# Substitutions in a minibinder against toxin YhaV

The target is toxin YhaV from Alphaproteobacteria.

Target sequence: MSEPPNQKPFAEVNGWRLFLHDSFRGDYARLRDEVAQLKTADAENYVSHPKAKLFKRITDIISIEVPADPNAAAYQLGNTMGSAHRHWRRAKFLQRFRLFYRFDSKTKMIIYVWVNDENTLRKAGSKTDPYAVFKGRLGKGDPPTDWDDLLKGISYPQTPRTEPQPG

Starting binder sequence: NEEKEETKNIIDEWIAIFKIFIGDEDPDFRKLKELLKKDDKESQKKAIEVAQKMIDFKKLDESDRKLLQILLNALKKLFKQQ

The predicted pose of the binder on its target:
Amino acid sequence: MSEPPNQKPFAEVNGWRLFLHDSFRGDYARLRDEVAQLKTADAENYVSHPKAKLFKRITDIISIEVPADPNAAAYQLGNTMGSAHRHWRRAKFLQRFRLFYRFDSKTKMIIYVWVNDENTLRKAGSKTDPYAVFKGRLGKGDPPTDWDDLLKGISYPQTPRTEPQPG
Amino acid sequence: NEEKEETKNIIDEWIAIFKIFIGDEDPDFRKLKELLKKDDKESQKKAIEVAQKMIDFKKLDESDRKLLQILLNALKKLFKQQ
């Protein structure tokens, strides 16, 4: 078993080292930048915008709430995506959103991998339901299920590159 | 050299989050950004002090203040590793 990479977490809270996986880092950065633009346009009222609320909740969840107890019963998935995926965790927020992560108690690491958006809101039985979509993503390896493969995708970019923005 | 680029990217992401809660036109935040462009220990120490003052004294709700303190603590650790 390879040693965990000596990567720099974005924060350390309650002894937990916190990381954004590559499958999520770009989406989070784009949301953050959109909220900054909303604030520039309307500093007084931007907090009422759905994207500003989404950004604030995601940021609080990843930095404060999950690190308070990443193994809490409220985050446990059970058999929602089948028995093969019970090691995944998710935080429920804003009624129809789910933020997915893994953690490892031996290395004290938490890796955040995905959150659904307005096109994949929680709706049981729907093909666009976040559990159905995330299960499909796992089947494609994005994010990977294997912990050592997850560790390969938590490095900060070395040199900024121009990347196409998904539509 | 990869270590220095990673550190710079972490600092840039930290600045981008801090900007949302403080605002790009705040004079203390503009001073903080200038200090963070420098690589020396004295500028880093002063940057931490400016950021701590902003967290302590700017008008922020309590959850935002807690979040920014967590990010400042991460920056302190990053600078100690250099």
């Amino acid at each position: 078993m390879s040693e965990p990479p000596n990567q720099k977490p974005f924060a350390e809270v309650n002894g937990w080292r916190l990381f954004l996986h590559d499958s999520f880092r770009g989406d989070y950065a784009r949301l953050r930048d959109e909220v900054a633009q909303l604030k520039t346009a309307d500093a007084e009222n931007y907090v009422s915008h759905p994207k500003a609320k989404l950004f604030k909740r995601i940021t609080d969840i990843i930095s404060i709430e999950v690190p308070a107890d990443p193994n809490a019963a409220a985050y446990q998935l059970g058999n929602t995506m089948g028995s093969a995926h019970r090691h995944w965790r998710r935080a429920k927020f804003l009624q129809r959103f789910r933020l997915f992560y893994r953690f490892d108690s031996k290395t004290k690491m938490i890796i955040y991998v995905w959150v659904n958006d307005e096109n994949t809101l929680r709706k049981a039985g729907s093909k666009t339901d976040p559990y159905a979509v995330f299960k499909g993503r796992l089947g494609k390896g994005d994010p990977p299920t294997d912990w050592d493969d997850l560790l390969k995708g938590i490095s900060y970019p070395q040199t900024p590159r121009t990347e196409p923005q998904p539509g | 050299n990869e270590e220095k680029e990673e550190t710079k990217n972490i600092i840039d992401e930290w600045i981008a989050i801090f900007k949302i809660f403080i605002g790009d036109e705040d004079p203390d935040f503009r001073k903080l950004k200038e200090l963070l462009k420098k690589d020396d220990k004295e500028s880093q120490k002063k940057a931490i002090e400016v950021a701590q003052k902003m967290i302590d004294f700017k008008k922020l709700d309590e959850s935002d203040r807690k979040l920014l303190q967590i990010l400042l603590n991460a920056l302190k650790k990053l600078f100690k590793q250099q």

All structures and binding outcomes described here are computational predictions, not measurements.

## Q81D

Gln81, at the end of the binder's fourth helix, hydrogen-bonds to target Lys8. Replacing it with aspartate is predicted to be neutral, and the starting design remains the incumbent, the best design so far. Asp81 makes no stable contact, and the salt bridge from binder Lys77 to target Glu12 also disappears. The charge suits a lysine, but the side chain is probably too short to reach it.

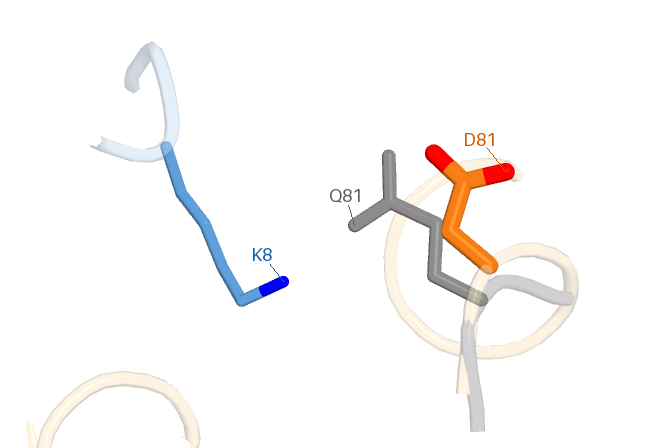
Q81D beside target Lys8, with the old side chain in gray, the new one in orange and target residues in blue. Throughout, dashed lines are the polar contacts of just the one model drawn; the text goes by what most predictions agree on, which may be fewer bonds.

## L67R and Q81W

This variant alters two helix 4 residues: Leu67, which rests against target Thr59, and Gln81, the partner of target Lys8. Predicted affinity decreases, and the incumbent stays.

Arg67 hydrogen-bonds to target Thr59 and forms a salt bridge with Asp60, but also brings its positive charge near Lys56. Trp81 finds no lasting partner, and binder Ile70 loses contact with target Ile64. Repulsion and lost contacts may outweigh the new bonds, though neither substitution can be blamed individually.

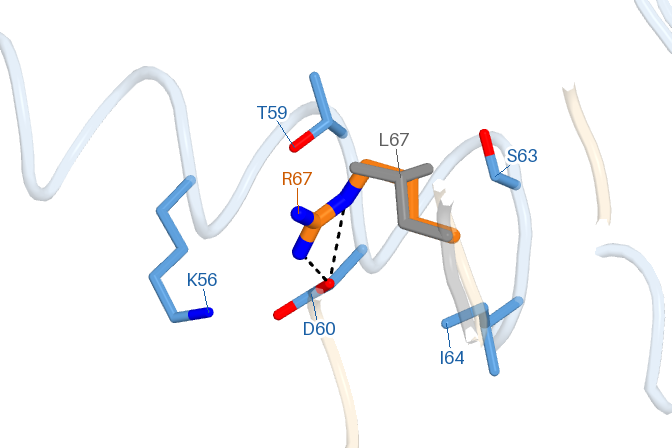
L67R with target Lys56, Thr59, Asp60, Ser63 and Ile64.

## E6Q and Q81E

Glu6, in binder helix 1, lies against target Lys8 and Tyr156, while Gln81 meets the same lysine from helix 4. Changing them to glutamine and glutamate yields a predicted gain, and this variant becomes the incumbent.

Gln6 hydrogen-bonds to the backbone of target Lys8, which its amide can do by donating a hydrogen that a carboxylate lacks. Glu81, one methylene longer than aspartate, forms the salt bridge with Lys8 that Asp81 did not. Either interaction, or both, could explain the gain.

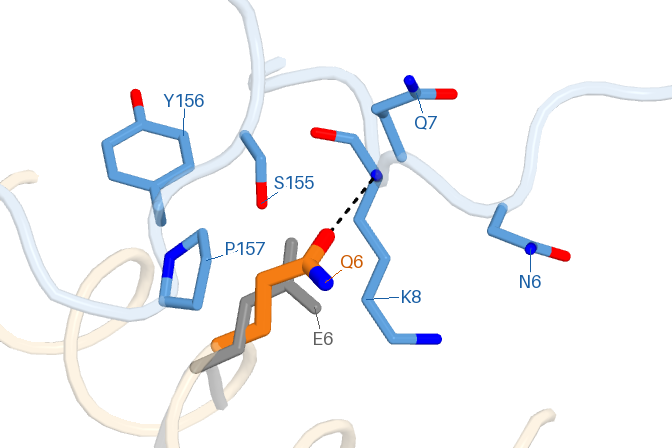
E6Q with target Asn6, Gln7, Lys8, Tyr156 and Pro157.

## L67D and K77F

In binder helix 4, Leu67 contacts target Thr59, and Lys77 pairs with Glu12 on a target strand. With aspartate and phenylalanine in their places, computed binding goes down sharply, and both substitutions are discarded.

The model cannot place this binder reliably, so its contacts are unknown. Plausibly, Asp67 trades nonpolar packing for an acid near target Asp60, while Phe77 gives up the ion pair.

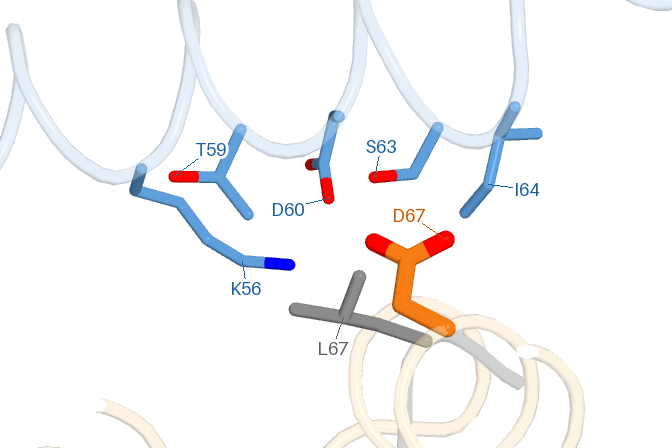
L67D laid onto the incumbent's pose, with target Lys56, Thr59, Asp60 and Ile64.

## E13K

Glu13 of binder helix 1 touches target Tyr156, and this substitution reverses its charge. The change is predicted to be strongly deleterious, so Glu13 is retained.

No dependable binding geometry emerges. In the incumbent's pose, however, this position lies near target Arg25 and Arg32, which would be expected to favor an acid and repel a lysine.

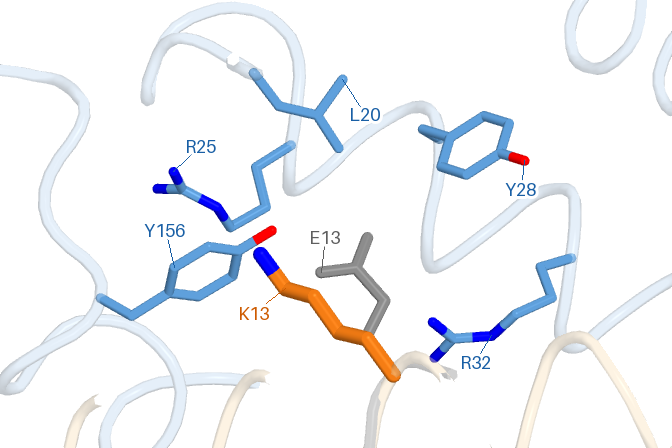
E13K laid onto the incumbent's pose, with target Arg25, Tyr28, Arg32 and Tyr156.

## A16F and L67Q

Binder Ala16 sits against Arg32 on a target helix, and binder Leu67 against target Thr59. The variant enlarges the first and makes the second polar. The result is a large predicted loss, leaving the incumbent in place.

The binder's placement is too uncertain to interpret. Phenylalanine may crowd the arginine, or glutamine may be a poor substitute for leucine's nonpolar surface. Three different polar replacements of Leu67 have now accompanied losses, although each came with a second substitution.

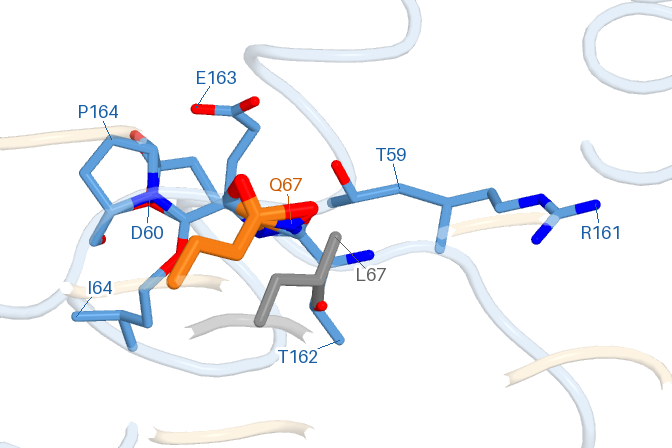
L67Q with target Thr59, Asp60, Ile64 and the stretch from Arg161 to Pro164.

## I70M and K77R

Both substitutions are conservative and lie in binder helix 4, where Ile70 contacts target Val13 and Lys77 forms a salt bridge with target Glu12. The variant is far inferior by the score and is dropped.

Met70 still touches Val13, and Arg77 still pairs with Glu12. Binder Glu81 now approaches Glu12, which may add some repulsion, but the contacts do not account for so large a loss.

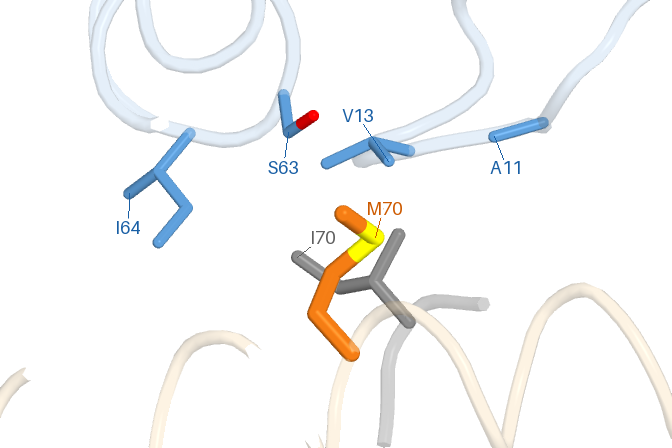
I70M with target Ala11, Val13, Ser63 and Ile64.

## E2N

Glu2, at the start of binder helix 1, has no persistent target partner in the incumbent. With asparagine there, predicted affinity is essentially unchanged, and the substitution is not adopted.

Asn2 only grazes target Asn6, while binder Gln6 loses its packing against target Lys8. The position appears too peripheral to matter much.

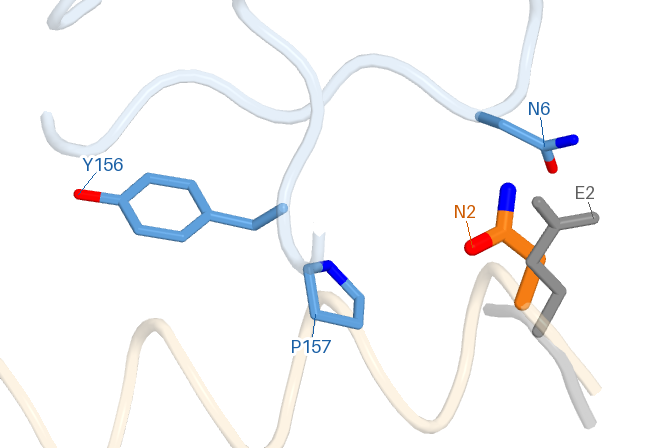
E2N with target Asn6, Tyr156 and Pro157.

## S63Q and A74E

Ser63 of binder helix 4 hydrogen-bonds to target Lys56, and Ala74, farther along, faces target Ala11. When they become glutamine and glutamate, predicted affinity decreases steeply. The incumbent stands.

Gln63 lies against target Asp60 and Ile64 but no longer bonds to Lys56. Glu74 contacts target Phe10 and Ala11 and hydrogen-bonds to the backbone of Glu12. Despite these added contacts, losing the serine's bond or placing a charge against nonpolar strand residues may be costly.

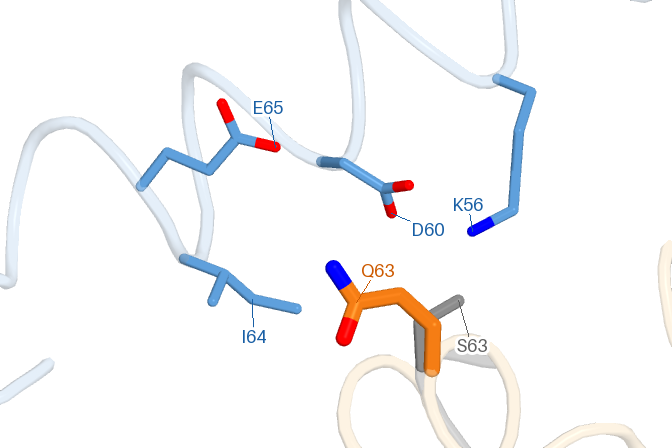
S63Q with target Lys56, Asp60, Ile64 and Glu65.

## N9F and F21I

In binder helix 1, Asn9 brushes target Tyr156 and Pro157, while Phe21 rests on target Phe55 and Lys56. The pair of substitutions is predicted to be beneficial, and the variant takes over as the incumbent.

Phe9 lies against target Arg25, Tyr156 and Pro157, all reasonable partners for an aromatic ring. Ile21 has only a glancing contact with target Lys39, and binder Asp61 gains a salt bridge with target Lys56. Removing the bulky ring at position 21 may free that lysine, but this variant cannot separate the two effects.

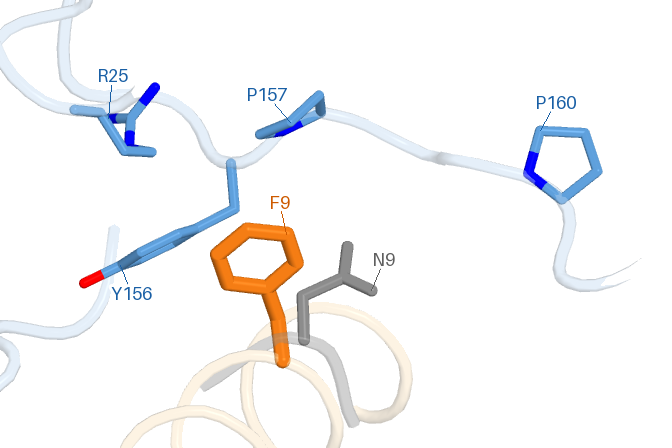
N9F with target Arg25, Tyr156, Pro157 and Pro160.

## F9N

This variant restores asparagine at binder position 9, removing the ring that contacts target Arg25, Tyr156 and Pro157, and keeps Ile21. Computed binding holds about level, so the incumbent keeps Phe9.

Asn9 makes no stable target contact. Since the ring can be removed at little cost, the preceding gain probably owes more to F21I, even though Ile21 itself hardly touches the target.

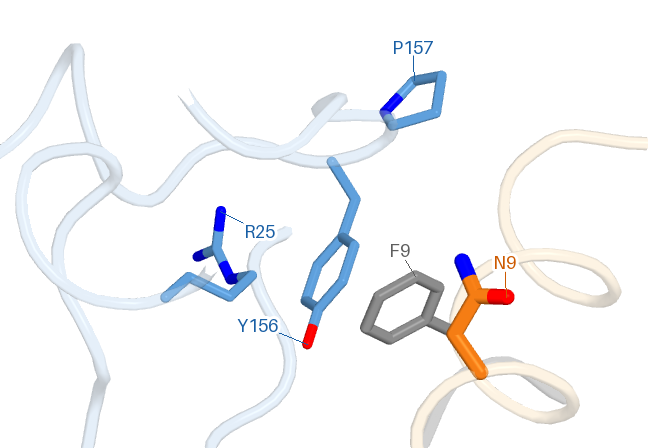
F9N with target Arg25, Tyr156 and Pro157.

## F9E and D64N

Here an acid replaces binder Phe9, the ring against target Arg25, Tyr156 and Pro157. An amide replaces Asp64 in helix 4, which forms a salt bridge with target Lys56. The combination is predicted to be neutral and is not carried forward.

Glu9 retains contact with Tyr156, and Asn64 hydrogen-bonds to Lys56. Position 9 again appears tolerant, and a neutral hydrogen bond may suffice at position 64.

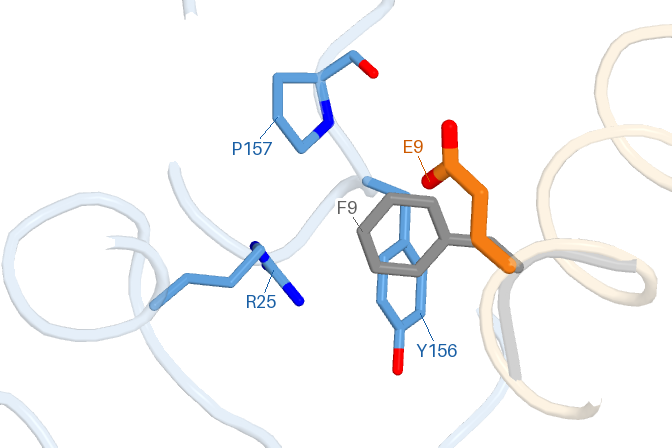
F9E with target Arg25, Tyr156 and Pro157.

## K66Y

Lys66 of binder helix 4 lies against Ile64 on a target helix. Tyrosine at this position brings a predicted loss, and the lysine stays.

Tyr66 still contacts Ile64. Elsewhere, binder Trp14 gains packing and a backbone hydrogen bond with target Phe10, but the salt bridge between binder Asp61 and target Lys56 is lost. The rigid ring may shift the binder enough to break that pair.

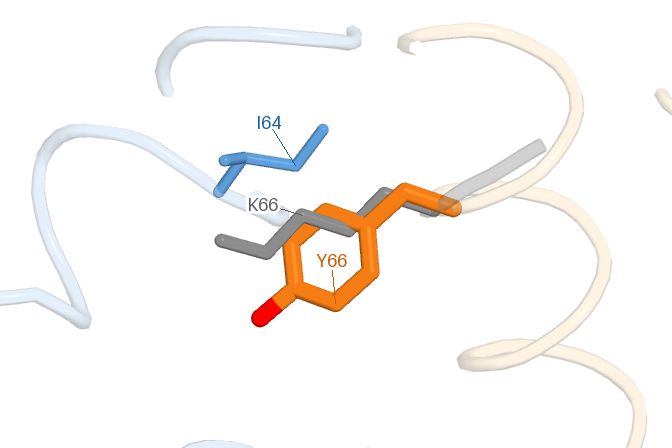
K66Y with target Ile64.

## A74I

Binder Ala74 offers only a methyl group to Ala11 on the target strand. With isoleucine there, predicted affinity increases, and the variant becomes the incumbent.

Ile74 keeps the contact with Ala11, and new interactions appear on helix 1. Binder Glu13 touches target Phe10 and forms a salt bridge with Arg25, while binder Trp14 hydrogen-bonds to the Phe10 backbone. A larger nonpolar side chain probably fills the space beside the strand and seats the binder better. The Arg25 pairing is also consistent with the loss predicted for E13K.

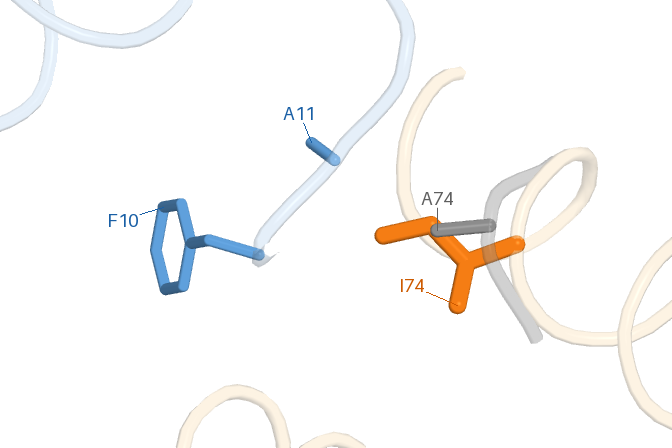
A74I with target Phe10 and Ala11.

## I10Y and A16V

Both residues grow in this helix 1 variant: binder Ile10, which contacts target Lys8 and Tyr156, and binder Ala16, which contacts target Arg32. There is no clear predicted gain or loss, and the incumbent is kept.

Tyr10 lies along target Lys8, Pro9 and Phe10 and hydrogen-bonds to the Lys8 backbone, while Val16 stays against Arg32. Binder Glu13 leaves target Phe10 and switches its salt bridge from Arg25 to Arg32, and binder Phe9 also loses Arg25. The new and lost interactions may roughly cancel.

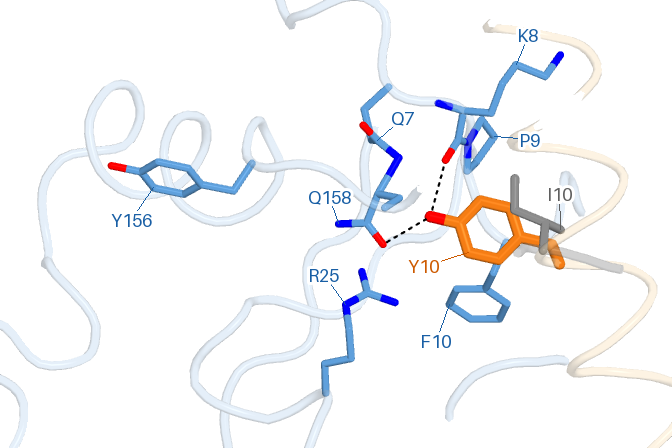
I10Y with target Lys8, Pro9, Phe10, Arg25 and Tyr156.

## The resulting design

The best design carries E6Q, N9F, F21I, A74I and Q81E. Its predicted binding is far stronger than that of the starting design, and its interface is modelled with confidence.

Final binder sequence: NEEKEQTKFIIDEWIAIFKIIIGDEDPDFRKLKELLKKDDKESQKKAIEVAQKMIDFKKLDESDRKLLQILLNILKKLFKEQ

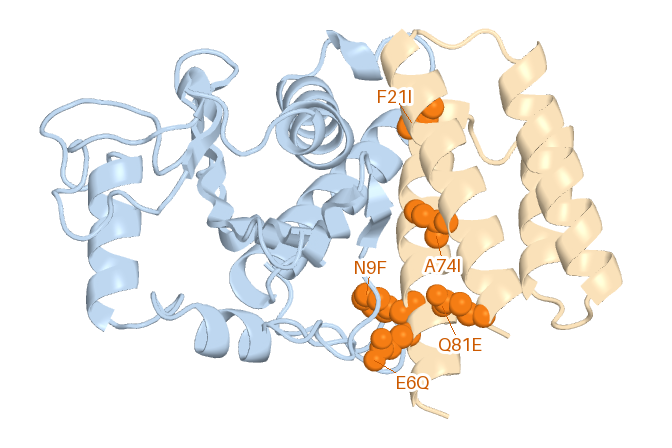
The final complex, with the target in pale blue, the binder in pale orange and side chains that differ from the start as orange spheres.

## What the predictions favor against YhaV

Binder helices 1 and 4 carry the interface, and the predictions favor nonpolar side chains at its center. Binder Ile17 and Ile20, which were never varied, meet target Phe55 and its neighbors. Binder Leu67 covers target Thr59 and Ile64, while binder Ile70 and Ile74 meet the strand at Val13 and Ala11. Isoleucine is preferred to alanine at position 74, and probably to phenylalanine at position 21.

Around these contacts, the target's charged residues call for complementary partners. Target Arg25 favors an acid at binder position 13. Target Lys8 is engaged by binder Glu3 and Glu81, with Gln6 bonding to its backbone. Target Lys56 is held by binder Asp61, Ser63 and Asp64, and target Glu12 by binder Lys77. Binder positions 2 and 9 tolerate the changes tried, as do Tyr10 and Val16 in combination.

The clearest substitutions to avoid are lysine at position 13 and, less severely, tyrosine at position 66. Paired substitutions also caution against polar residues at 67, an acid at 74, a bulky ring at 16, and replacing Ser63, Ile70 or Lys77, although none of these effects is isolated. Additional contacts alone do not reliably raise predicted affinity.